Designing a minibinder for the S4 domain of a tyrosine–tRNA ligase

The target is the S4 RNA-binding domain of tyrosine–tRNA ligase from Onion yellows phytoplasma. The site poses a mixed chemical problem: a strand edge offers backbone hydrogen bonds, while the surrounding surface sets hydrophobic side chains beside asparagines and lysines. A partner has to accommodate all of these at once. Every structure and binding outcome here is computed rather than measured.

Target sequence: ILLVDALVQTKLATSKSEAREFIKDNTIKLFNQKIKSLDFAITKKNTLFDKYVLLKKGKKNNALIVF

Starting binder, 94 residues: SEEEFEITGRFKGKFPELVRQFRELLEELLRIDLEVGRIIRYVFYLPLENAGEPIRVVVYAWRVGDRRIIRYEADEDSADEFDEILQRALRQLQ

In the starting model, the binder's third strand pairs with the target strand running from Asn62 to Val66, and its second helix crosses target Tyr52, Leu54 and Lys56. Each round applies several swaps to the working design, the best so far. Swaps always refer to the binder.

Round 1. The swaps are D66R, Q87H and L90F. Binder Asp66 grazes target Val66, Gln87 hydrogen-bonds to target Asn32 and touches Leu54, and Leu90 rests against target Leu48, Tyr52, Leu54 and Leu64. Against the working design, predicted binding is weaker. His87 lacks the hydrogen bond, and Phe90 reaches target Phe31 but leaves Leu54. The ring may fit this patch less well than leucine, though its effect is not isolated.

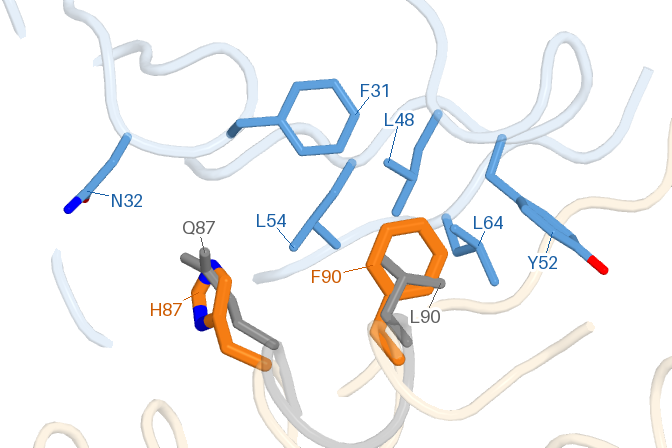
L90F and Q87H near target Phe31, Asn32 and Leu54, with old side chains gray, new ones orange and target residues blue. These views use one predicted model apiece and draw its polar contacts as dashes; the text counts only contacts that most of the models share.

Round 2. D66K and Q87E revisit two of those positions, and Y72K replaces a tyrosine that lies against target Asn62 and pairs with its backbone. For this variant, modelled affinity declines. Lys72 adds a hydrogen bond to the backbone of target Lys60, and Glu87 forms a salt bridge with target Lys56. However, binder Arg71 loses its bond to target Asn61, and binder Leu86 leaves target Leu54. The new polar contacts may not repay these losses and the cost of shedding water.

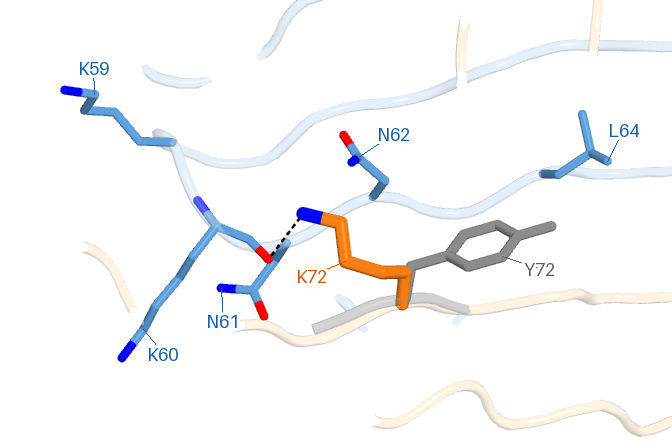
Y72K beside target Lys59, Lys60, Asn61 and Asn62.

Round 3. R68L alters a residue that touches target Val66 and pairs with its backbone, while Y72M and Q87L replace the partners of target Asn62 and Asn32. The predicted outlook for binding is positive, and all three swaps enter the working design. Leu68 and Met72 preserve the strand pairing, while Leu87 gives up its hydrogen bond. Binder Arg71 now bonds to the backbone of target Thr10 and lies against Leu12 and Ala63. Flexible methionine may let the strand settle more closely, although binder Leu90 loses some packing.

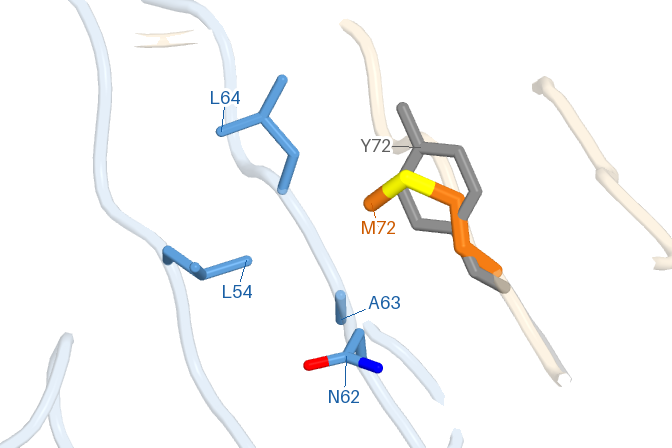
Y72M among target Leu54, Asn62, Ala63 and Leu64.

Round 4. G9V changes a loop residue with no lasting target contact. L68R and L87Q restore the original residues, replacing leucines that respectively touch target Val66 and skim target Phe31, Asn32 and Leu54. In the model, the set neither helps nor hurts binding, so the working design stands. Gln87 regains its bond to target Asn32, and Arg68 keeps the backbone pairing. This points to Met72 as the likeliest source of the previous gain, with G9V as a complication.

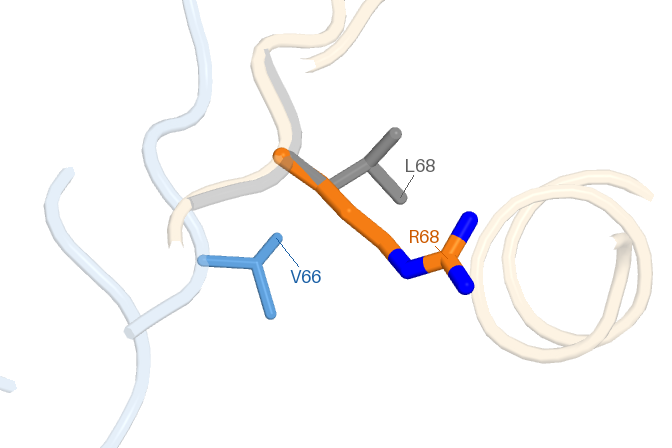
L68R next to target Val66.

Round 5. L68D, R71Y and A74M run along the third strand and the following loop. Leu68 contacts target Val66; Arg71 bonds to target Thr10, Lys11 and Asn61; Ala74 only brushes target Lys60. Predicted binding is equivalent to that of the working design, which is retained. Asp68 keeps only its backbone bond, Tyr71 holds target Leu12 and Asn61, and Met74 pairs with the Lys60 backbone. Gains and losses may cancel, and position 68 appears to contribute mostly through its main chain.

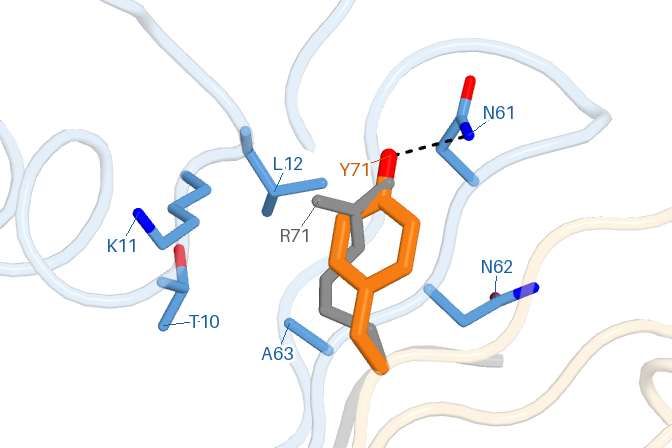
R71Y near target Thr10, Lys11, Leu12 and Asn61.

Round 6. The swaps are I70K, A74Y and Q94I. Ile70 pairs with target Leu64 and lies against its side chain, whereas Ala74 and Gln94 make only glancing contacts. Computed affinity falls sharply, and the model cannot place the binder with confidence. With no reliable contacts to inspect, the cause is uncertain. A plausible one is that lysine brings a charge against hydrophobic target Leu64, in the middle of the strand pairing.

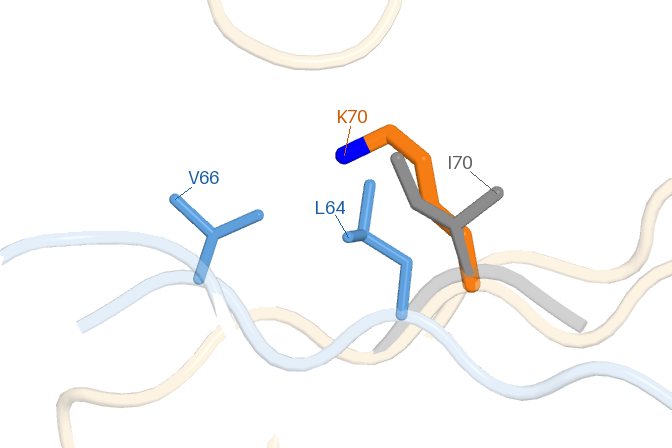
I70K with target Leu64 and Val66.

Round 7. L30R, E76N and L90F alter both helices. Binder Leu30 sits against target Tyr52 and Val66, Glu76 against target Lys59, and Leu90 against target Leu54 and Leu64. The modelled outlook is strongly negative. Arg30 hydrogen-bonds to target Tyr52 but loses the hydrophobic packing and approaches target Lys51, where repulsion is likely. Asn76 removes an acid from a lysine-rich region. Phe90 keeps the leucine's contacts and adds target Leu48, so its contacts show no obvious penalty.

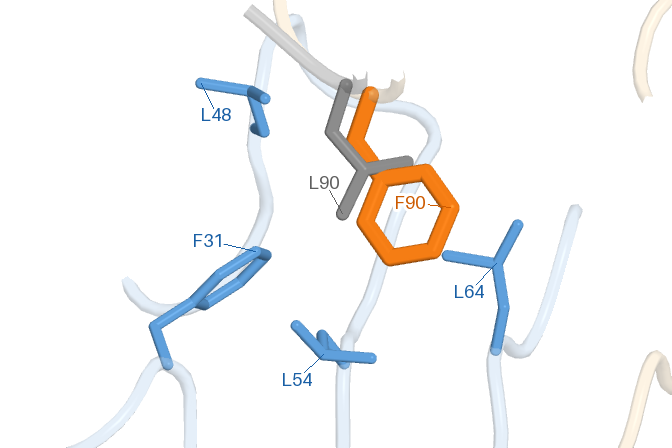
L90F among target Phe31, Leu48, Leu54 and Leu64.

Round 8. E73N, R91E and Q94L concern peripheral residues: Glu73 skims target Lys60 and Asn61, Arg91 target Leu48 and Phe49, and Gln94 target Phe49 and Tyr52. Together the swaps are predicted to hurt binding. Leu94 settles against target Phe49, but Glu91 has no stable contact, and binder Leu90 slips off target Leu54. A small shift of the helix could be responsible, though the contacts give no clear explanation.

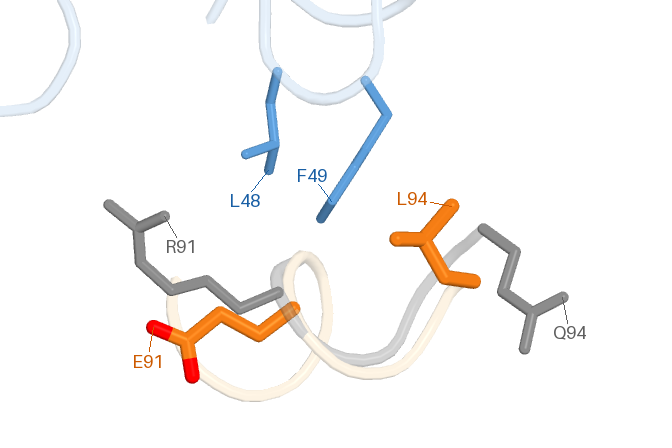
Q94L and R91E near target Leu48 and Phe49.

Round 9. The swaps are V64E, R67M and L68I. Binder Val64 touches target Gln9, Arg67 hydrogen-bonds to that glutamine and lies across target Ile65 and Phe67, and Leu68 meets target Val66. Relative to the working design, computed binding is about equal, and nothing is carried forward. Met67 loses the hydrogen bond but keeps the packing, while Glu64 still touches target Gln9. The arginine's hydrocarbon stem may therefore matter more than its charged tip.

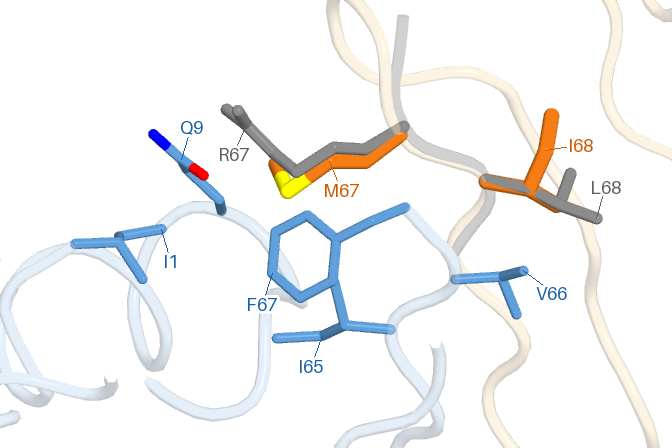
R67M and L68I beside target Gln9, Ile65, Val66 and Phe67.

Round 10. L86I, L87V and R91G all fall on the second helix. Leu86 contacts target Leu54 and Asn62, while Leu87 and Arg91 touch the target only lightly. Predicted affinity holds steady, leaving the working design unchanged. Ile86 keeps the same partners, and Val87 and Gly91 remain marginal. The surface seems to accept either leucine isomer at 86 and to ask little of the other two positions.

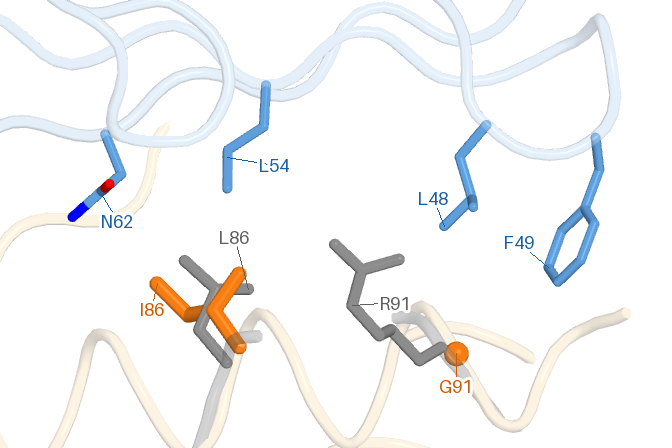
L86I and R91G with target Leu48, Phe49, Leu54 and Asn62.

Round 11. L30M replaces the leucine against target Tyr52 and Val66, Y42S changes a residue with no persistent target contact, and A74V alters the alanine that brushes target Lys60. The computed outlook is favorable, and all three swaps join the working design. Met30 keeps both hydrophobic partners, Val74 pairs with the backbone of target Lys60, and binder Met72 gains a further backbone hydrogen bond to target Asn62. Better seating of the strand is a possible reason, but Met74 formed the same pairing in round 5 without a net gain, and no single swap can take the credit.

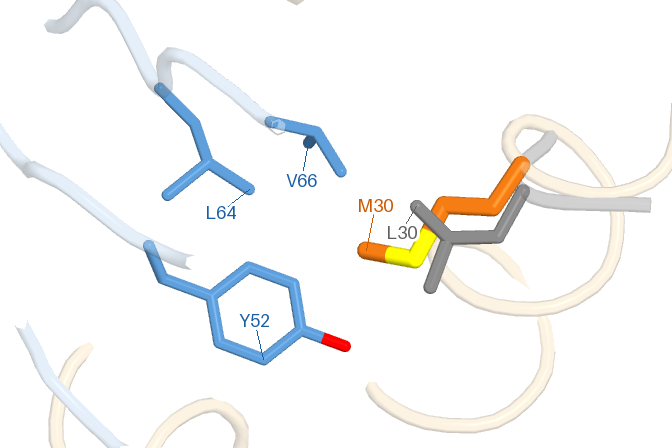
L30M near target Tyr52, Leu64 and Val66.

Round 12. The swaps are R67L, V74A and E76D. Binder Arg67 covers target Ile65 and Phe67, Val74 pairs with target Lys60, and Glu76 lies along target Lys59 and Lys60. In the prediction, these changes hurt binding. Leu67 retains its partners, but Ala74 loses the backbone bond, and the shorter Asp76 leaves target Lys59 while forming a salt bridge with Lys60. A looser hold on this target loop may outweigh the new ion pair.

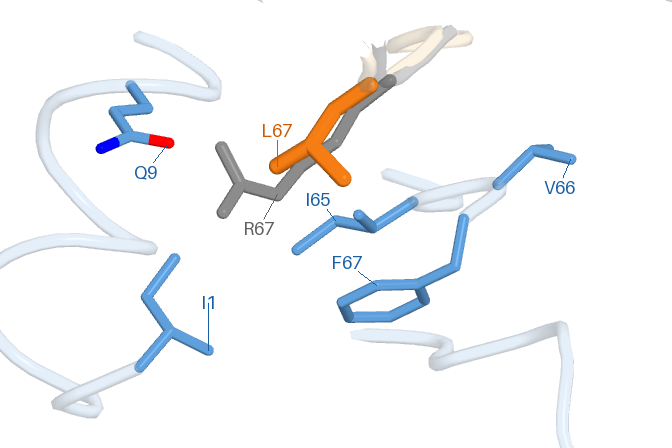
R67L beside target Gln9, Ile65 and Phe67.

Round 13. L68Q and I70V alter residues paired with target Val66 and Leu64, and L86Q replaces the leucine against target Leu54 and Asn62. Compared with the working design, modelled binding is far weaker. Both backbone pairings survive, but the smaller Val70 no longer packs against target Leu64. Gln86 gains a hydrogen bond to target Asn62 while placing a polar amide against Leu54. Since position 68 has tolerated even aspartate, poorer hydrophobic contact at 70 or 86 is the likelier cause.

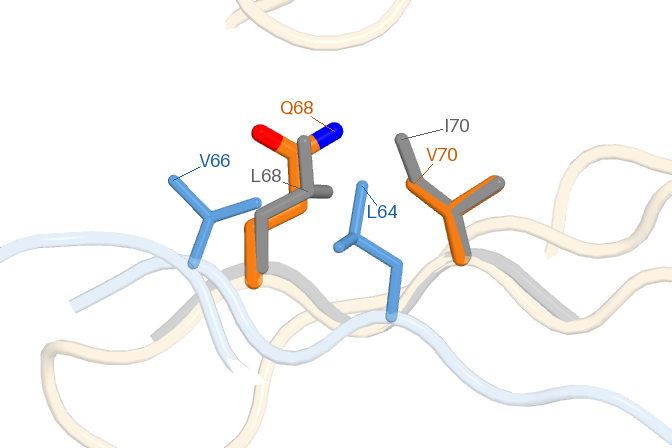
I70V and L68Q opposite target Leu64 and Val66.

Round 14. The swaps are L68I, F82I and L93R. Leu68 pairs with target Val66, Phe82 grazes target Asn62, and Leu93 rests on target Tyr52. Expected affinity declines steeply. Arg93 keeps contact with the tyrosine and hydrogen-bonds to it, but comes close to target Lys51, as Arg30 did in round 7. Charge repulsion is again a reasonable inference. Ile82 also loses touch with the target, and removing the ring could disturb the binder's own packing.

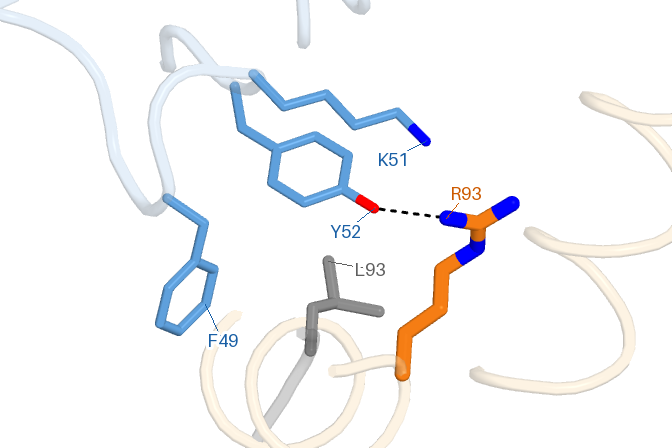
L93R near target Phe49, Lys51 and Tyr52.

Round 15. I69M, L87E and L90E come next. Ile69 lies against target Thr10 and Ile65, Leu87 skims target Phe31 and Leu54, and Leu90 covers target Leu54 and Leu64. The predicted outlook is markedly negative. Met69 keeps its partners and adds target Gln9, and Glu87 touches target Asn32, but Glu90 abandons both leucines for target Phe31. Binder Met30 and Val74 lose contacts too. A carboxylate probably suits the leucine patch poorly and unsettles the wider interface.

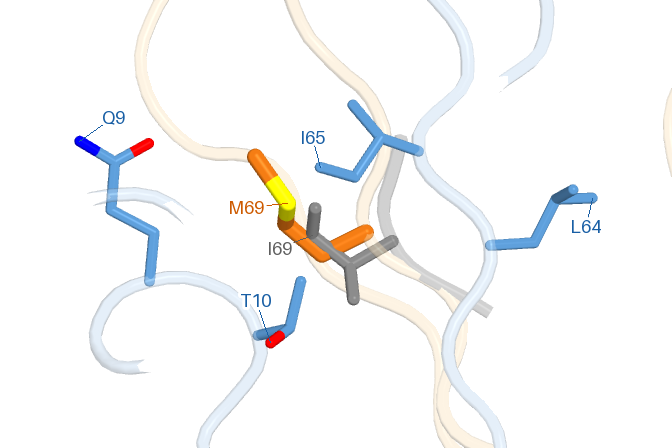
I69M among target Gln9, Thr10, Leu64 and Ile65.

Round 16. F5E and Q92L change residues without lasting target contacts, and D66R replaces the aspartate that grazes target Val66. By computation, the set neither strengthens nor weakens binding, and it is not adopted. The new residues are just as remote from the target as the old, which probably explains the result. It also suggests that D66R was not behind the decline in round 1.

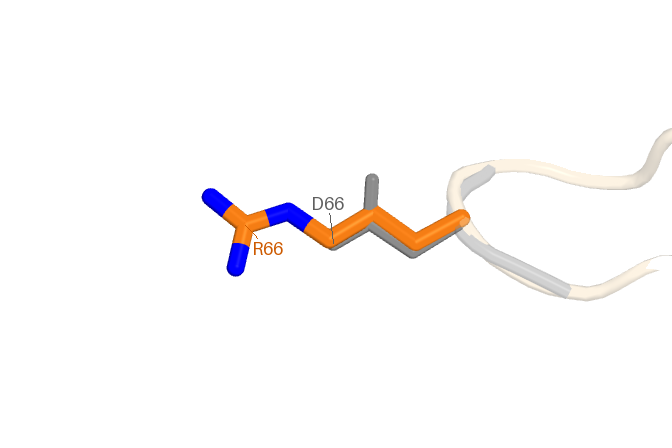
D66R, with no target residue close enough to be drawn.

The best design overall is that of round 11, carrying L30M, Y42S, R68L, Y72M, A74V and Q87L. It is predicted to bind far better than the starting design, and its interface is modelled with confidence.

Final binder: SEEEFEITGRFKGKFPELVRQFRELLEELMRIDLEVGRIIRSVFYLPLENAGEPIRVVVYAWRVGDRLIIRMEVDEDSADEFDEILLRALRQLQ

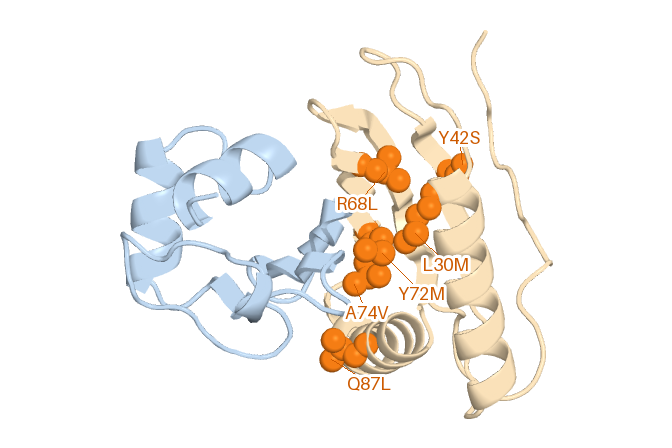
The final complex, with the target pale blue, the binder pale orange and side chains that differ from the start as orange spheres.

The predictions favor a binder that pairs its backbone with target Val66, Leu64, Asn62 and Lys60 through positions 68, 70, 72 and 74. Position 68 accepts varied side chains, while the best design has isoleucine at 70, methionine at 72 and valine at 74. Hydrophobic packing flanks this pairing: methionine or leucine at 30, leucine or isoleucine at 86, and leucine at 90 and 93 cover target Tyr52, Leu54, Leu64 and Val66. Binder Ile69 and a long side chain at 67 cover target Ile65. At the margins, binder Arg71 bonds to the backbone of target Thr10 and Lys11, and binder Glu76 and Asp83 meet target lysines.

Although the swaps were tested in groups, the predictions argue against positive charge at 30 or 93 near target Lys51, a charged or smaller residue at 70, and polar residues at 86 or 90. They give no support to phenylalanine at 90. On this surface, an added hydrogen bond or salt bridge is not expected to make up for lost hydrophobic packing.